Q: What is the target, and where does the binder sit?

A: It is bacterial adenosylcobinamide kinase, an enzyme of vitamin B12 biosynthesis. A nanobody lies across several of its helices and neighbouring loops. All structures and changes in binding here are computed, not measured.

Q: These are the starting sequences, each numbered sequentially rather than by an antibody scheme.

Target: MESEKRIFFVTGGSRSGKSAYAQKLAESWEGRLLYVATAEGRDEEMEKRILKHREARGERWETLETPLDLVLAVERAKEYGGALIDCLTLWTSNLMERYGEDEASICGEADRFVAALRSSRARIVVVTGEVGLGIVPADPYTRRFRDLAGIINQKVCAASDSAYFIVAGRGLPLE

Nanobody: EVQLVESGGGLVQAGGSLRLSCVASGIFLEDQMYAWYRQPPGNERDWVATIFRSKKFDADSVKGRFTVSRDNAKNTLYLQMNSLEPEDTATYYCWDVFEDIWGQGTLVTVSS

Computed backbone of the complex, before any changes:
Amino acid sequence: MESEKRIFFVTGGSRSGKSAYAQKLAESWEGRLLYVATAEGRDEEMEKRILKHREARGERWETLETPLDLVLAVERAKEYGGALIDCLTLWTSNLMERYGEDEASICGEADRFVAALRSSRARIVVVTGEVGLGIVPADPYTRRFRDLAGIINQKVCAASDSAYFIVAGRGLPLE
Amino acid sequence: EVQLVESGGGLVQAGGSLRLSCVASGIFLEDQMYAWYRQPPGNERDWVATIFRSKKFDADSVKGRFTVSRDNAKNTLYLQMNSLEPEDTATYYCWDVFEDIWGQGTLVTVSS
């Protein structure tokens, strides 16, 4: 149905319960589920932690590790009952590492992801962190991160059917 | 509860060295960005160093003297401070940039 909501944007502060909320939302869908991780195992200890989290999620979930290519994630999501993309915060820093000061390329990647979300019939929940409420950082690198994360969050949220701000594990609808 | 706890501060003579630690509890299994800041007495917090993956950035005032590092197995961030000067006297804080969580700080006093 055209009115059926498919794209969910879940944001919140640290320890808000946003990841658990997003997982519970995706688990309300039927079938196998895709967990899309923007983190990657860069050393042995990180690989161990990633594996532990995969095992804890259970049998319904398959994991796709894709630090940069969220268009791929949207395409893969078509094969599942739904997908959880975790998270835009780390994705933003991955893009900064990849493209450096080239903000146009970073925003271009976000626009490609938004276009993929709009054209897909898959059910997707996207998790991100709220980054604009804390102390303004003094260093230029961290300040750029906050600015870009805010821009990317706005672009992706605008493409979503529903948005939630998570406080103490409870969802506050936005808009 | 997730928190950052700094330690390793203390009184040291000029020219000395200290290593500060910042232990994360409540499990941060994600690939995170961390920074060290310091607040000299009566002044604002100043940026010291940032670490993300293989990239390390430091302020000009500490370049060549301070080194940020991390040990993922111990969930610990470090700041190795060498050739300390009285101007380095401050409370030192660690910050998890993605989660926007600050530690409570550890005091470093450098005497002449």

A: Replacements are always in the nanobody, and the residues they touch are the target's. Each candidate is built on and compared with the reference, the best design so far.

Q: In CDR1, M33 rests against target Y141. How would M33F change the interaction?

A: It is predicted to strengthen it, so this becomes the reference. F33 keeps Y141 and also reaches T142 and F145. A broad ring probably fills this largely aromatic patch better than a slender methionine.

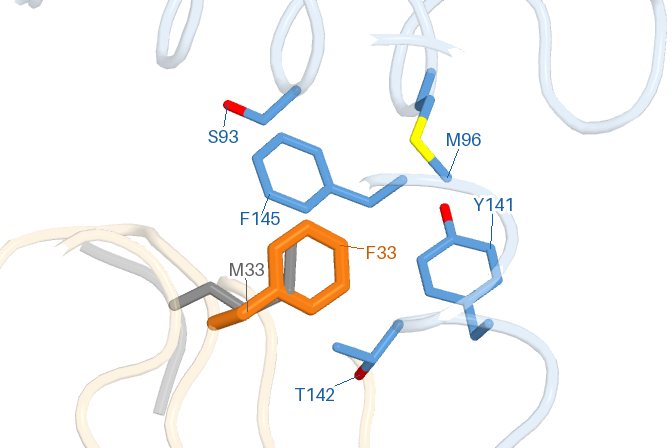
M33F near target Y141, T142 and F145, with the old side chain gray, the new one orange and target residues blue. Only one of the repeated predictions is pictured each time, with dashes for its possible hydrogen bonds; the text follows the consensus of the predictions, so the two can differ.

Q: Also in CDR1, F28 leans on target R49, and L29's backbone hydrogen-bonds to it. Is the binder improved by F28I/L29Y?

A: It appears not; predicted binding worsens. The candidate has no reliable modelled placement, so contacts cannot explain the loss.

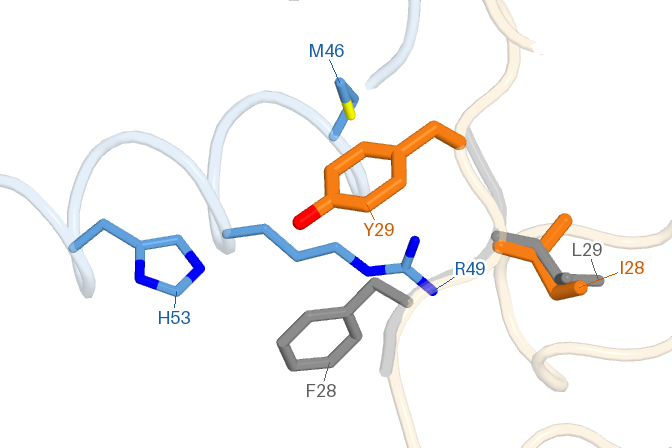
F28I/L29Y laid onto the earlier pose, near target M46, R49 and H53.

Q: CDR1's D31 forms a salt bridge with target R42 but lies near the like-charged D43. CDR3's V97 touches T142 and F145. Would you keep D31G/V97E or drop it?

A: Either way; predicted binding hardly shifts, and the reference stays. G31's backbone hydrogen-bonds to S93, while E97 keeps valine's partners and pairs with R146. Gaining one salt bridge may offset losing another.

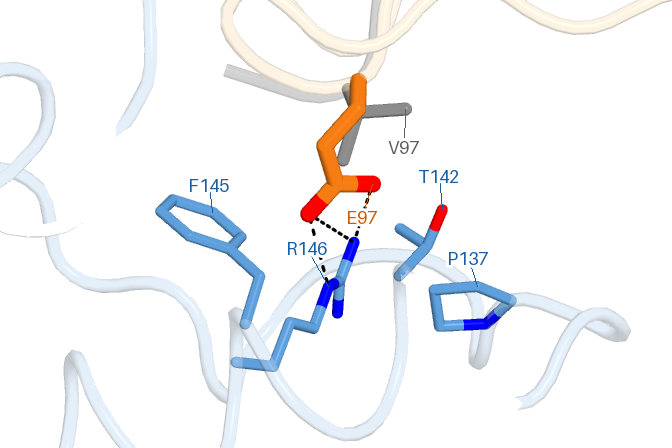
V97E near target T142, F145 and R146.

Q: F28 touches target R49. CDR2's R53 hydrogen-bonds to S93 and N94 and pairs with E97, though close to the positive R42. What would you expect F28G/R53G to do to binding?

A: Probably weaken it. G28 has no lasting contact, and G53 only grazes R42. Losing arginine's polar network is a plausible cause, but the loss of the ring or a floppier backbone could also matter.

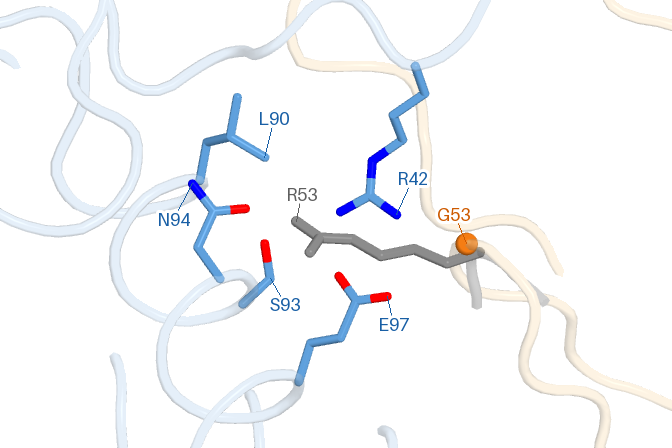
R53G near target R42, S93, N94 and E97.

Q: F33 covers target Y141, T142 and F145, and CDR2's F52 lies against S93 and E97. Briefly, how does F33G/F52Y change binding?

A: It erodes predicted binding. Y52 touches S93 and Y141, but G33 loses hold of the target. Uncovering the aromatic patch is a likely cost, though tyrosine's own effect is unknown.

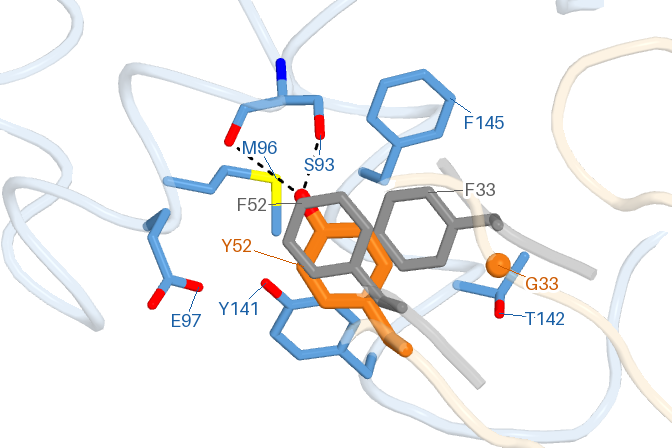
F33G/F52Y near target S93, Y141, T142 and F145.

Q: How would F28W, enlarging the ring beside target R49, change the interaction?

A: It likely wouldn't change it. W28 rests on the same arginine and finds no new partner, so the extra surface seems to go unused.

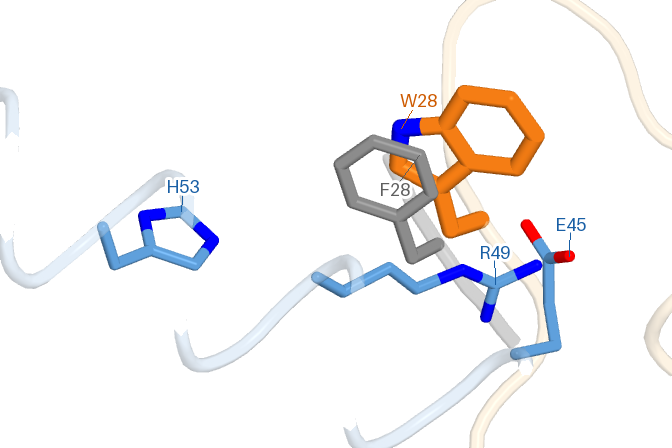
F28W near target E45, R49 and H53.

Q: L29 contacts target R49 through its backbone. Is the binder improved by L29Y alone?

A: It appears not; computed binding worsens. Y29 merely brushes M46, the R49 hydrogen bond goes, and binder E30 leaves M46. The bulky ring may displace CDR1, which could also help explain the F28I/L29Y result.

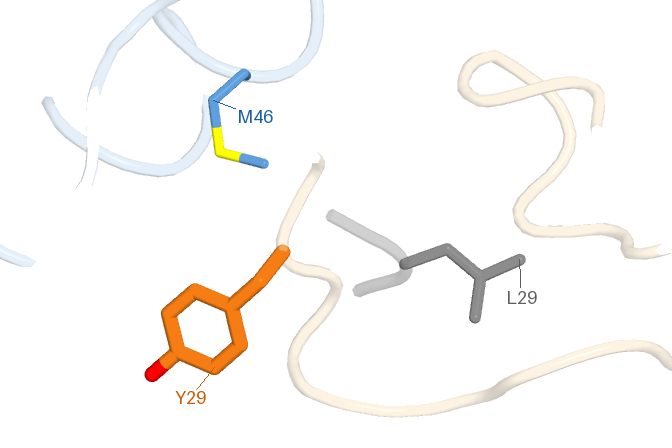
L29Y near target M46, with the old binder laid onto the new pose.

Q: CDR3's E99 touches target S14 and bonds to it through the backbone. Keep E99T or drop it?

A: Either way; predicted binding holds level, so E99 stays. Threonine preserves the backbone hydrogen bond, suggesting that the acidic side chain adds little.

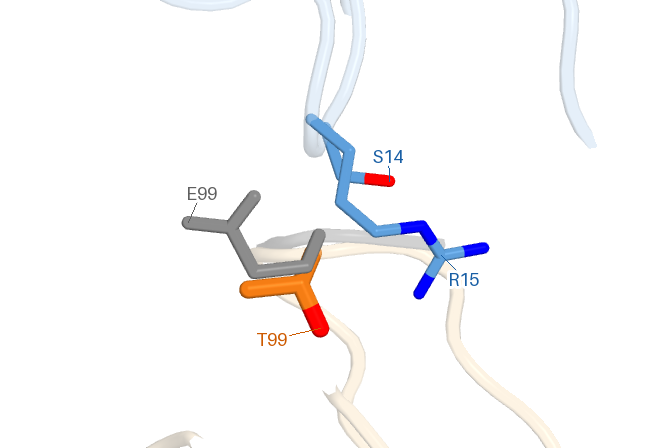
E99T near target S14 and R15.

Q: F52 lies against target S93 and E97. What do you expect from F52L?

A: Probably weaker binding. L52 scarcely reaches S93, and neighbouring binder R53 loses its hydrogen bond to that serine. A flat ring seems to fit here better than a smaller, branched chain.

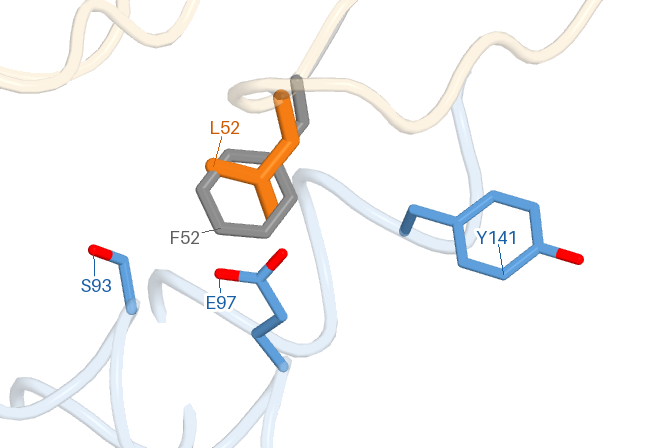
F52L near target S93, E97 and Y141.

Q: D31 sits between attraction to target R42 and repulsion from D43. How does D31V affect binding?

A: It leaves predicted binding about as is, although V31 has no persistent partner. The two charge effects may have roughly cancelled. Binder L29's bond to R49 also goes, so that bond seems dispensable.

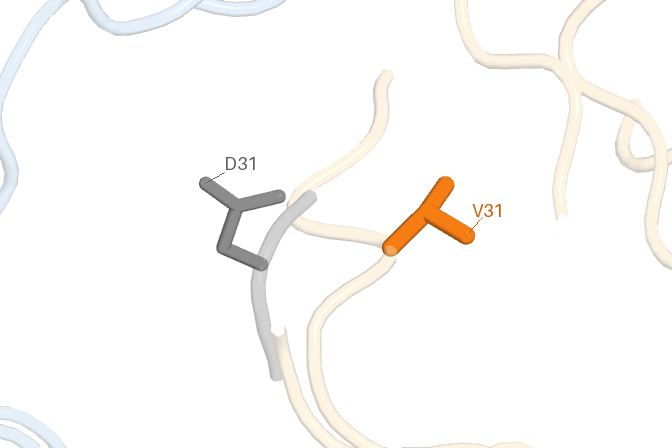
D31V with the old binder laid onto the new pose and no target residue close enough to draw.

Q: F33 sits on target Y141, T142 and F145, while CDR2's T50 hydrogen-bonds to D139. How would F33E/T50R change the interaction?

A: It is predicted to weaken it greatly, leaving no trustworthy pose. Burying a charge against aromatic rings is generally costly, and arginine may be too long for threonine's place, but neither explanation is tested alone.

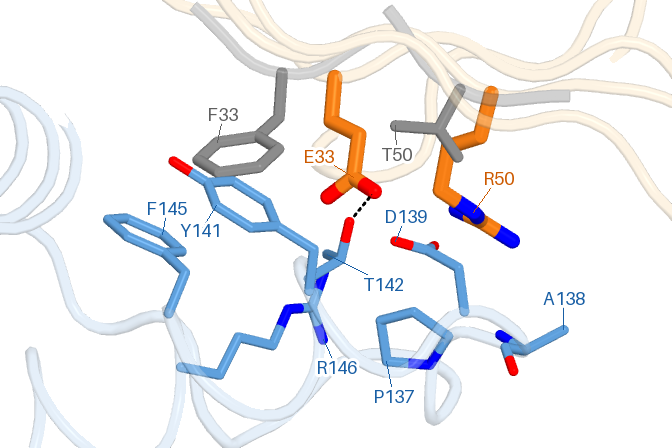
F33E/T50R near target D139, Y141, T142 and F145.

Q: D31 pairs with target R42, and F52 touches S93 and E97. Is the binder improved by D31L/F52H?

A: It appears so, by a large predicted margin, making this the reference. H52 hydrogen-bonds to S93 and Y141, L31 has no stable contact, and binder R53 gains a salt bridge with target E40. Histidine keeps a flat ring while adding polar atoms, which plausibly suits those hydroxyl groups. The contacts point toward H52, but the two replacements are never separated.

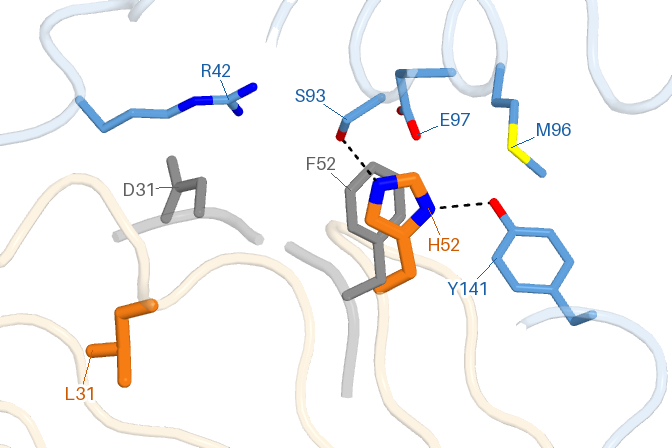
D31L/F52H near target R42, S93, E97 and Y141.

Q: CDR2's K55 now touches target Y141, and CDR3's F98 spans T89, L90, S93 and F145. Would you keep K55R/F98L?

A: Keep it; predicted binding improves, and it becomes the reference. R55 hydrogen-bonds to the backbone of M96 and E97 while still touching Y141. L98 retains only S93 and F145, and H52 gains contact with M96 and E97. Arginine's branched tip suits backbone oxygens, and the smaller leucine may let the surfaces settle closer; either could contribute.

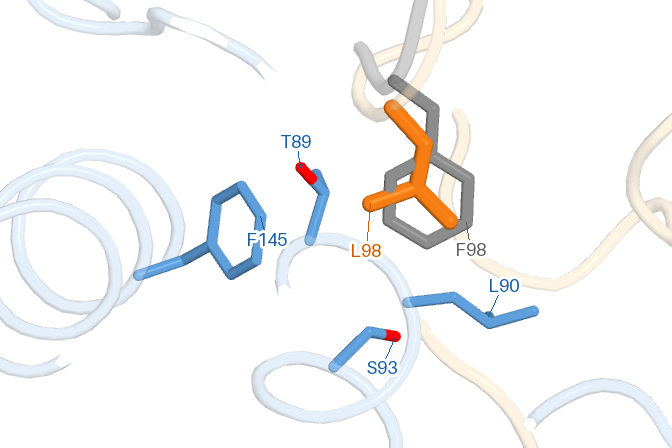
F98L near target T89, L90, S93 and F145.

Q: F28 now rests against target H53. What would you expect F28M to do?

A: Probably nothing to binding, so F28 stays. M28 touches both R49 and H53, and a flexible nonpolar chain apparently serves as well as a ring.

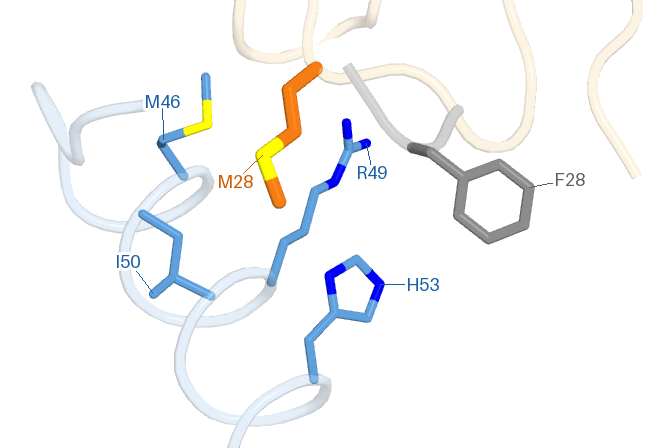
F28M near target R49 and H53, with the old binder laid onto the new pose.

Q: In CDR1, L29 now touches target L90, and E30 touches M46. How does L29A/E30R change binding?

A: Predicted binding stays much the same, and neither replacement is carried forward. A29's backbone bonds to R49, while R30 takes over L90. The loop seems able to trade partners without net gain.

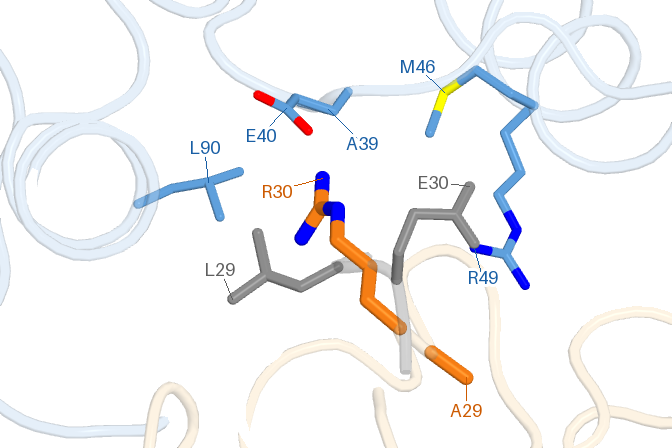
L29A/E30R near target M46, R49 and L90.

Q: Which design is best overall?

A: The one carrying D31L/M33F/F52H/K55R/F98L. It is predicted to bind far better than the start, with a confidently modelled interface.

Final nanobody: EVQLVESGGGLVQAGGSLRLSCVASGIFLELQFYAWYRQPPGNERDWVATIHRSRKFDADSVKGRFTVSRDNAKNTLYLQMNSLEPEDTATYYCWDVLEDIWGQGTLVTVSS

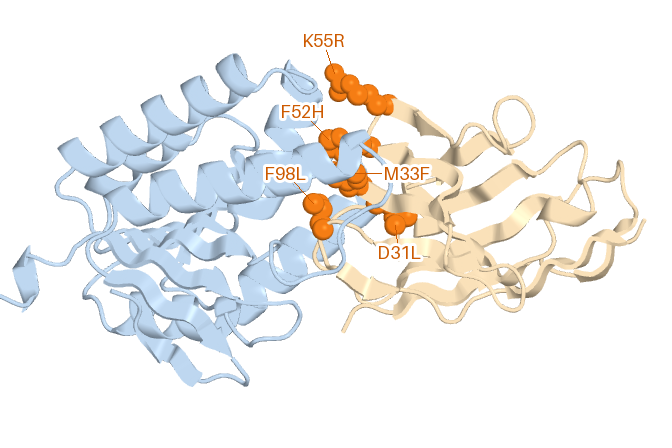
The final complex, with the target pale blue, the binder pale orange and side chains differing from the start as orange spheres.

Q: What does this target want from a binder?

A: The predictions favor nonpolar cover over target Y141, T142 and F145, especially phenylalanine at binder position 33, supported by W95, V97 and L98. Beside that patch, they favor polar partners for the target stretch from S93 to E97: a hydrogen-bonding ring at binder 52 and arginines at 53 and 55, though that evidence comes from paired replacements. Binder Y37 and T50 hydrogen-bond to the target loop at A138 and D139.

Binder positions 28, 31 and 99 tolerate some variety. The predictions disfavor tyrosine at 29 and leucine at 52, along with the combinations that put glycine or glutamate at 33 or strip both 28 and 53 to glycine.